Engineer: The target is a DUF3842 family protein from Bacillota: MNIVVLDGMGGGIGSRIVGILKDEIPPYIEIYGLGTNALATAAMLKKGANKGATGENAIAVTVKKADFIIGSIAMTIPNSMMGEVTPKMVEAIGNSDGLKIYIPILPENHHIVSLEEKPLLLQIREAVSLIKKELNLGDV

The starting minibinder is: SIVFTAPPGDDFLERVLEVAEELAREAGDGPDVFFEADRDEDGNLKVRARRFDEAAFRARFDR

This is the structural model for those sequences.
Amino acid sequence: MNIVVLDGMGGGIGSRIVGILKDEIPPYIEIYGLGTNALATAAMLKKGANKGATGENAIAVTVKKADFIIGSIAMTIPNSMMGEVTPKMVEAIGNSDGLKIYIPILPENHHIVSLEEKPLLLQIREAVSLIKKELNLGDV
Amino acid sequence: SIVFTAPPGDDFLERVLEVAEELAREAGDGPDVFFEADRDEDGNLKVRARRFDEAAFRARFDR
């Protein structure tokens, strides 16, 4: 059972996701921190990701193993994050059989209708709660 | 591969970045890097880093 966390830039979103996963998900579940750059990957390793990878090809290959993919929706938009998110990454994420769970942090010139505004932390907790539900983990 | 141990703090981030740069310099391109991390009893992180080998990864994890 593999959870893939995706991030770029400084890894701020990804590291928060990893931290909450480590607090709430059983330790036998593998957490991969996949960064578009080494700083993002390092931030996720620091928070407790068991494995990590940096780079276009490493991300493209590794997301194929994911049972869950979680990260900013910007990871699905080509050339987002200052060009760090490549078309090859986007294609691989979309073609993975894993359940995609996106935090709605939009780049400029993007809008999603019917999206309720919520603090980032609550969005992340909701995403992790969805993973727990899919794994049949009790939330008491 | 490169192995190090560090407490989980700002020095850890710097160490990961240094290792990634060393592996990139050896490759001549900006190589993909794979990391494995384990936390020891003292709370330190032991990290193994290597250049990502797609063929080895596929052989290990595609089965």
């Amino acid at each position: 059972m593999n959870i893939v966390v995706l991030d770029g830039m400084g890894g701020g979103i990804g590291s928060r996701i990893v931290g909450i996963l480590k607090d709430e998900i059983p330790p036998y579940i593998e957490i991969y921190g996949l960064g578009t750059n080494a700083l993002a990957t390092a931030a996720m390793l620091k928070k407790g990701a068991n494995k990590g990878a940096t780079g276009e090809n490493a991300i493209a290959v590794t997301v194929k193993k994911a049972d869950f993919i979680i990260g900013s929706i910007a990871m699905t938009i080509p050339n987002s994050m200052m060009g760090e998110v490549t078309p090859k990454m986007v294609e691989a994420i979309g073609n993975s059989d894993g359940l995609k769970i996106y935090i709605p942090i939009l780049p400029e010139n993007h809008h999603i209708v019917s999206l309720e505004e919520k603090p980032l932390l609550l969005q992340i907790r909701e995403a992790v709660s969805l993973i727990k539900k899919e794994l049949n983990l009790g939330d008491v | 591969s490169i192995v190090f141990t560090a407490p989980p703090g700002d020095d850890f981030l710097e160490r990961v970045l240094e290792v990634a740069e060393e592996l990139a310099r050896e490759a001549g391109d900006g190589p993909d890097v794979f990391f494995e991390a384990d936390r020891d009893e003292d709370g330190n992180l032991k990290v193994r880093a290597r250049r990502f080998d797609e063929a080895a990864f596929r052989a290990r994890f595609d089965r």

Where do they meet?

Analyst: The binder's second strand pairs with the target's backbone from Asn50 to Thr54. Its first helix covers target Ala38 to Lys46, and its second lies near target Asn57 to Lys65. Every structure and outcome here is computed, with no binding measured.

Engineer: Binder Val16 touches target Ala42, Phe35 packs against target Thr41, Leu45 and Gly52, and Arg39 grazes target Lys46. With Val16→Ile, Phe35→Ala and Arg39→Leu, is binding stronger or weaker?

Analyst: Much weaker, by prediction, with no reliable pose. Losing the phenyl ring plausibly leaves a hollow, though three swaps share the blame.

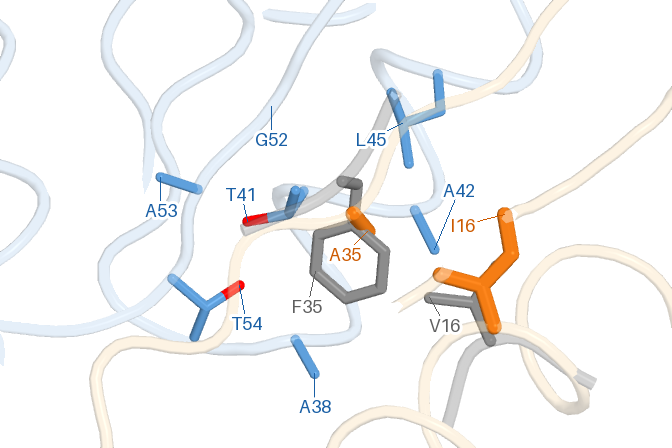
Phe35→Ala and Val16→Ile overlaid on the earlier pose near target Thr41, Ala42 and Leu45, with old side chains gray, new ones orange and target residues blue. Only one of the repeated predictions is pictured each time, with dashes for its possible hydrogen bonds; a bond that most other predictions lack is treated as absent in the text.

Engineer: What's the likely effect of Phe35→Leu with Phe52→Tyr? Binder Phe52 rests on target Ala58 and Val61.

Analyst: Likely a large loss in binding, and the placement is uncertain. Leucine may not fill the ring's space, or tyrosine's hydroxyl may suit a nonpolar patch poorly.

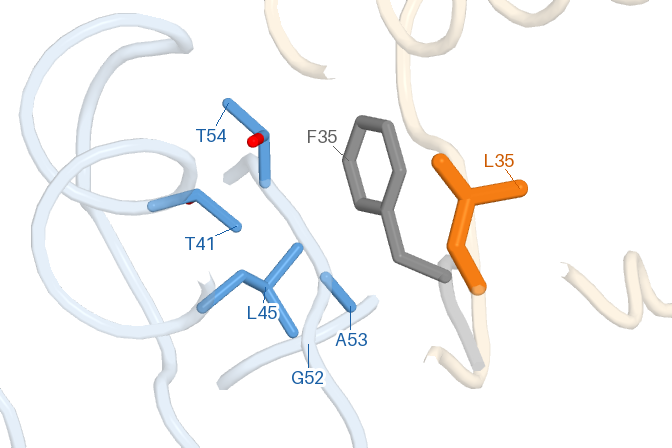
Phe35→Leu near target Thr41, Leu45 and Gly52.

Engineer: Binder Val33 makes a backbone hydrogen bond with target Thr54. How does Val33→Leu affect complex formation?

Analyst: It is predicted to be strongly favoured, and this mutant becomes the running best. The hydrogen bond is unchanged, so contacts don't explain it. Perhaps leucine packs better within the binder.

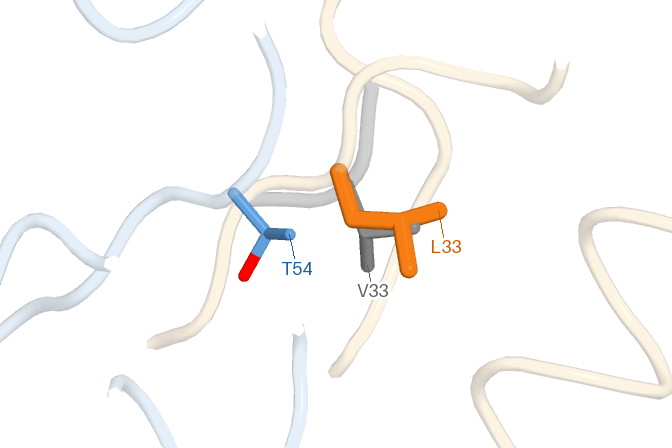
Val33→Leu beside target Thr54.

Engineer: Binder Glu36 lies against target Lys51. Stronger or weaker with Glu36→Tyr?

Analyst: Far weaker in the model, which finds no dependable pose. A flexible acid probably suits the neighbouring lysine better than a bulky, neutral ring.

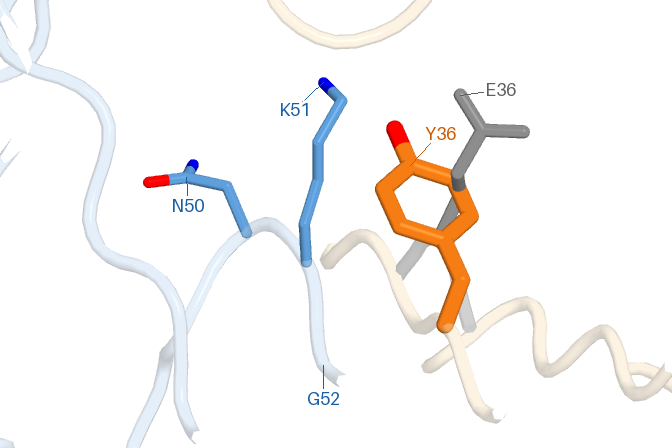
Glu36→Tyr overlaid on the earlier pose near target Asn50 and Lys51.

Engineer: Binder Pro8 brushes target Lys46, Val16 covers target Ala42, and Phe61 meets target Lys51 and Lys65. What's likely from Pro8→Ile, Val16→Arg and Phe61→Leu?

Analyst: Likely a severe loss in binding, without a convincing pose. A long, charged arginine against alanine is one suspect, but it isn't isolated.

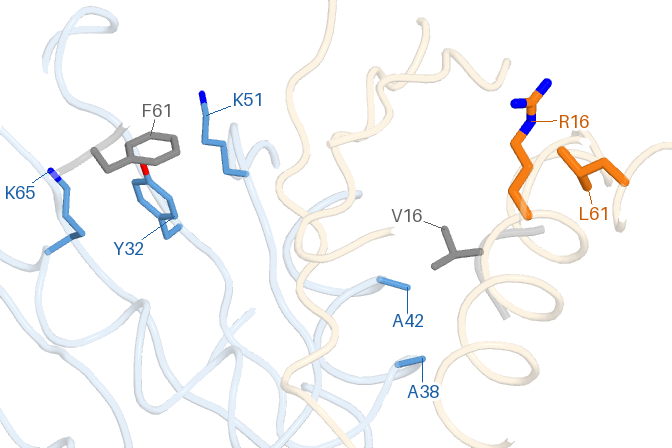
Phe61→Leu and Val16→Arg overlaid on the earlier pose near target Ala42, Lys51 and Lys65.

Engineer: Binder Glu54 hydrogen-bonds to target Asn57 and touches target Val61. Phe61, besides packing, has a backbone hydrogen bond to target Lys65. Predict complex formation with Glu54→Arg and Phe61→Asp.

Analyst: It is predicted to be disfavoured. Neither new residue holds a steady contact, and binder Phe34 shifts from target Tyr32 and Lys51 to Ala53 and Ala58. The second helix seems to lose some grip.

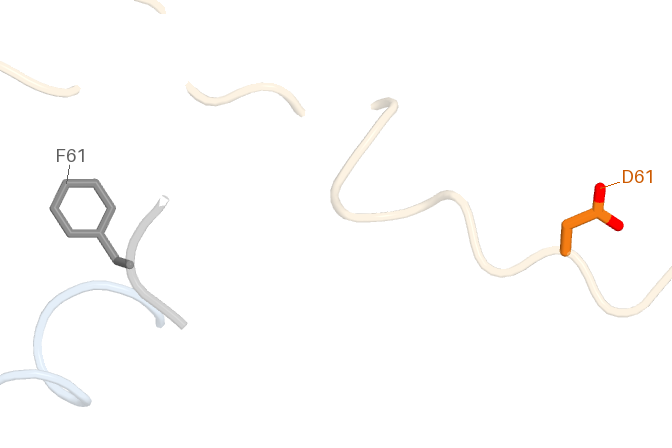
Phe61→Asp, with the old binder overlaid on the new pose.

Engineer: Binder Ala37 pairs with target Asn50 through the backbone. Stronger or weaker with Ala37→Val?

Analyst: Neither; predicted binding is comparable, so alanine stays. Valine keeps the pairing and reaches target Leu45, but two contacts elsewhere disappear, possibly cancelling the benefit.

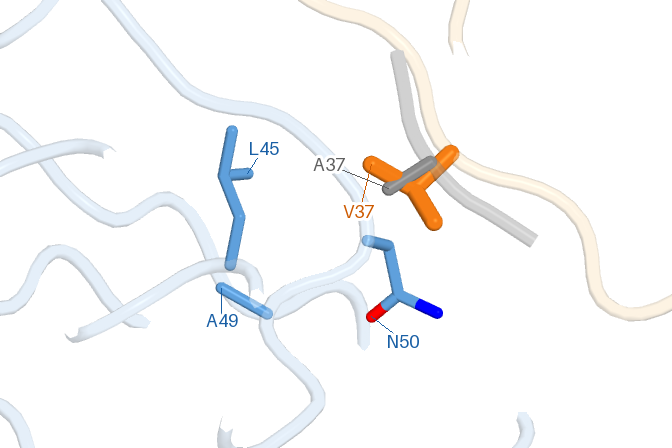
Ala37→Val near target Leu45, Ala49 and Asn50.

Engineer: Binder Leu13 packs against target Ala42 and Lys46, Glu54 bonds to target Asn57, and Arg58 sits near the like-charged target Lys64. What should Leu13→Ile, Glu54→Pro and Arg58→Thr do?

Analyst: Likely no real change in binding, and the running best stands. Isoleucine keeps both contacts, proline only skims target Asn57, and threonine has no lasting partner. Relieved repulsion might offset the lost hydrogen bond.

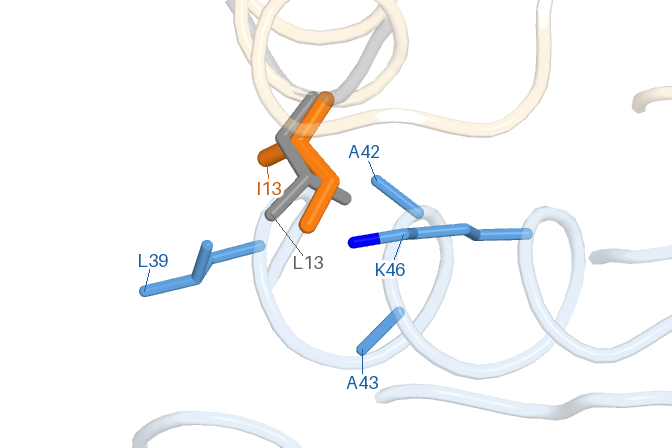
Leu13→Ile near target Ala42 and Lys46.

Engineer: Binder Gly9, in a loop, just reaches target Lys46. What does Gly9→Ala do to complex formation?

Analyst: The prediction disfavours it. Alanine makes the same faint contact, leaving the loss unexplained.

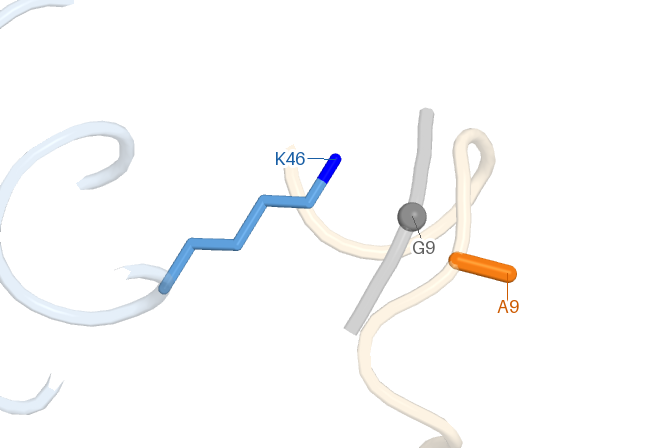
Gly9→Ala beside target Lys46.

Engineer: Take Leu13→Ile, on target Ala42 and Lys46, with Val19→Ala, where the binder has no steady target contact. Stronger or weaker?

Analyst: Stronger, as modelled, and both swaps join the running best. Isoleucine retains leucine's contacts, binder Asp62 gains a salt bridge with target Lys65, and binder Leu45 leaves target Lys46. The first helix may settle differently, but neither swap can be credited alone.

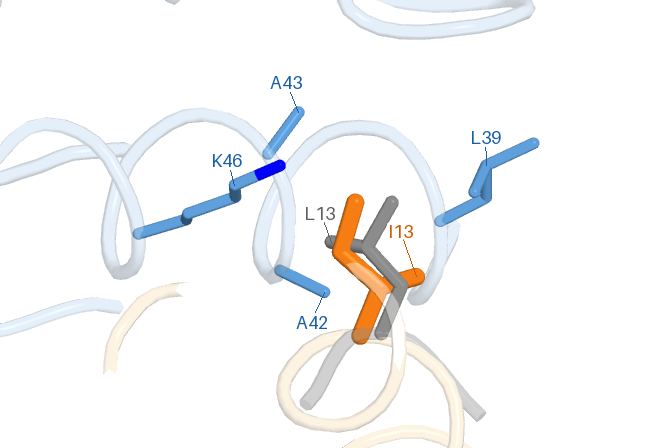
Leu13→Ile among target Leu39, Ala42, Ala43 and Lys46.

Engineer: On this background, what's the likely effect of Ala37→Val, at the backbone pairing with target Asn50?

Analyst: Likely little change in binding, so it isn't kept. Valine again touches target Leu45, and binder Phe61 regains contacts with target Lys51 and Lys65. Either small side chain apparently fits.

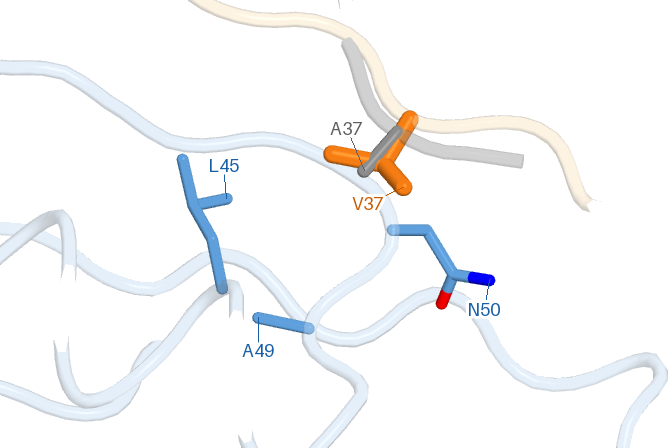
Ala37→Val beside target Leu45 and Asn50.

Engineer: Binder Gly9 grazes target Lys46, Asp62 has that salt bridge to target Lys65, and Arg63 has no stable partner. Predict complex formation with Gly9→Thr, Asp62→Gly and Arg63→Gln.

Analyst: It is predicted to be favoured, and all three enter the running best. The salt bridge goes, and the new residues make little or no contact. However, binder Phe61 recovers its hold on target Lys51 and Lys65, and binder Leu45 returns to target Lys46. A more flexible tail may let the ring settle, though the swaps can't be separated.

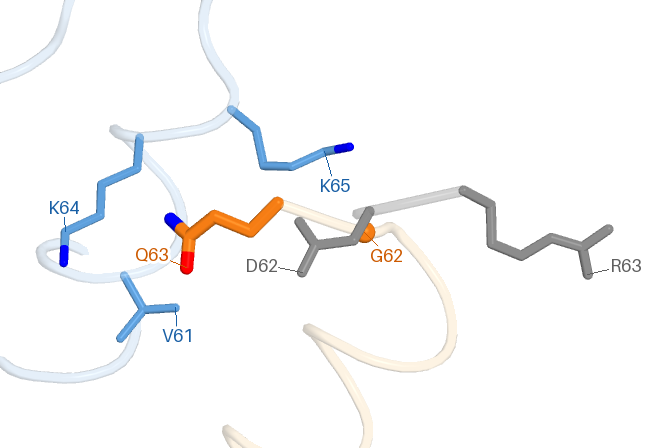
Asp62→Gly and Arg63→Gln near target Val61, Lys64 and Lys65.

Engineer: Binder Phe34 packs against target Tyr32 and Lys51. Stronger or weaker with Phe34→His?

Analyst: Much weaker, the model suggests. Histidine loses both partners and only brushes target Ala53, Thr54 and Ala58. A smaller, more polar ring probably covers the tyrosine and the lysine's carbon chain poorly.

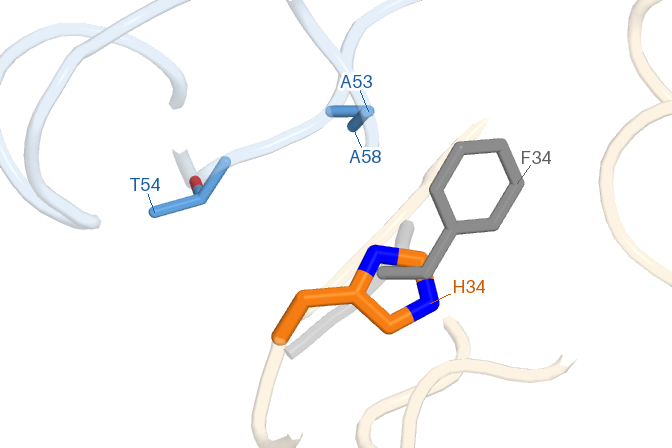
Phe34→His near target Ala53, Thr54 and Ala58, with the old binder overlaid on the new pose.

Engineer: What's likely if Phe34→His comes with Arg51→Ala and Glu54→Pro? Binder Arg51 has no steady contact, and Glu54 now touches just target Val61.

Analyst: Likely another large loss in binding. Histidine skims target Gly52 and Ala53, proline rests on target Asn57, and binder Phe61 loses its hydrogen bond. Histidine did comparable harm alone, so it is the probable cause.

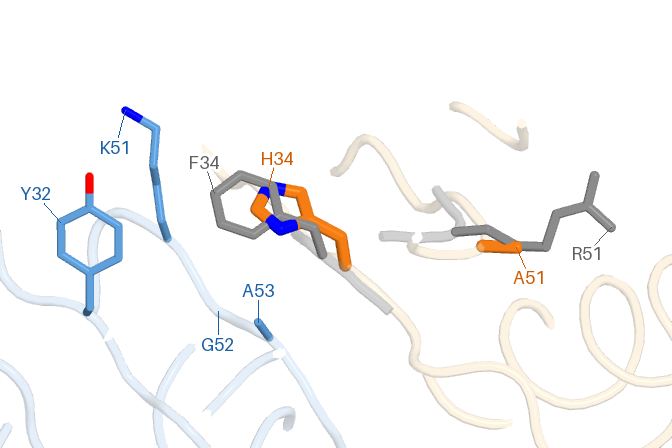
Phe34→His and Arg51→Ala, with target Tyr32, Lys51, Gly52 and Ala53.

Engineer: Binder Glu21, on the first helix, makes no consistent target contact. Predict complex formation with Glu21→Ala.

Analyst: It is predicted to be essentially unaffected, and the swap isn't adopted. Alanine also stays clear of the target, which probably explains the indifference.

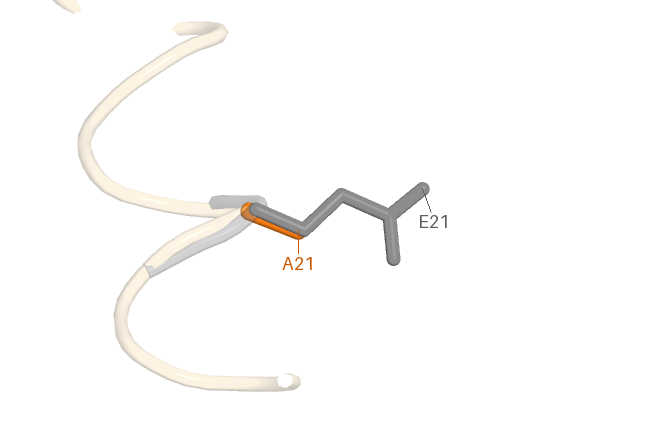
Glu21→Ala, with no target residue close enough to show.

Engineer: Binder Leu17 covers target Ala38 and Leu39, Asp32 hydrogen-bonds to the backbone of target Glu56, Asn57 and Ala58, and Glu54 touches target Val61. Stronger or weaker with Leu17→Tyr, Asp32→Gln and Glu54→Thr?

Analyst: Predicted to be far weaker, with no trustworthy pose. Aspartate's short, charged side chain suits the exposed backbone amides where a target helix begins, and glutamine may not replace it. Tyrosine could also crowd its patch.

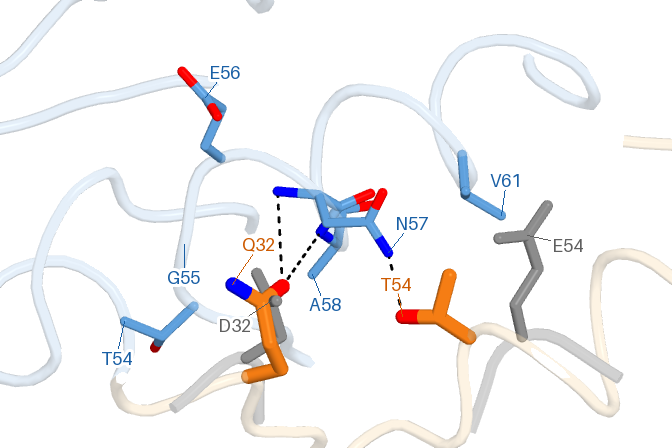
Asp32→Gln and Glu54→Thr near target Glu56, Asn57, Ala58 and Val61.

Engineer: What's the likely effect of Val16→Glu, facing target Ala42, with Phe34→Ala, facing target Tyr32 and Lys51?

Analyst: Likely a large loss in binding, with no settled pose. Burying a charge and removing a ring could each be enough.

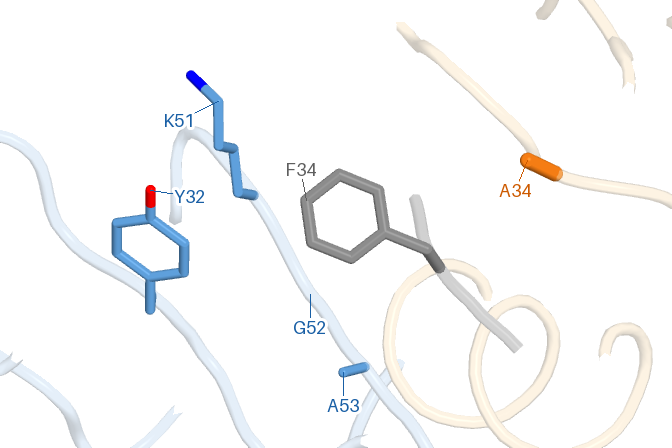
Phe34→Ala overlaid on the earlier pose near target Tyr32 and Lys51.

Engineer: Which design comes out best overall?

Analyst: The one carrying Gly9→Thr, Leu13→Ile, Val19→Ala, Val33→Leu, Asp62→Gly and Arg63→Gln. Its modelled interface is confident, and it is predicted to bind far better than the start: SIVFTAPPTDDFIERVLEAAEELAREAGDGPDLFFEADRDEDGNLKVRARRFDEAAFRARFGQ

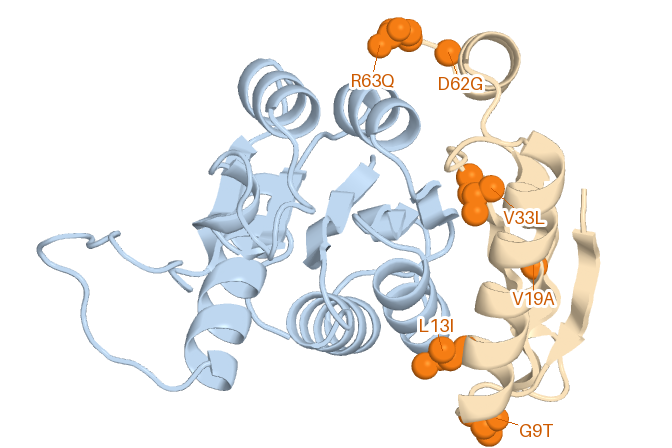
The whole final complex, with the target pale blue, the binder pale orange and the changed side chains as orange spheres.

Engineer: So what does this target want from a binder?

Analyst: The predictions favour a strand whose positions 33, 35 and 37 pair with target Thr54, Gly52 and Asn50. Single swaps support leucine at binder 33, phenylalanine at 34 and glutamate at 36, while 37 accepts alanine or valine.

The evidence for keeping binder Phe35 against target Thr41 and Leu45, and Asp32 against the start of the target helix, comes from combined swaps. So does the case for aliphatic side chains at binder 13, 16 and 17, over target Ala38, Leu39 and Ala42, and for Phe61 beside target Lys51 and Lys65.

The final model also has binder Phe12 on target Leu45 and Lys46, Phe52 and Phe57 around target Val61, and a salt bridge from binder Asp10 to target Lys46. None of these is tested alone.

The predictions argue against shrinking the strand's aromatic rings, putting tyrosine at binder 36 and, less certainly, placing a charge at binder 16. An extra contact or salt bridge doesn't by itself mean better predicted binding.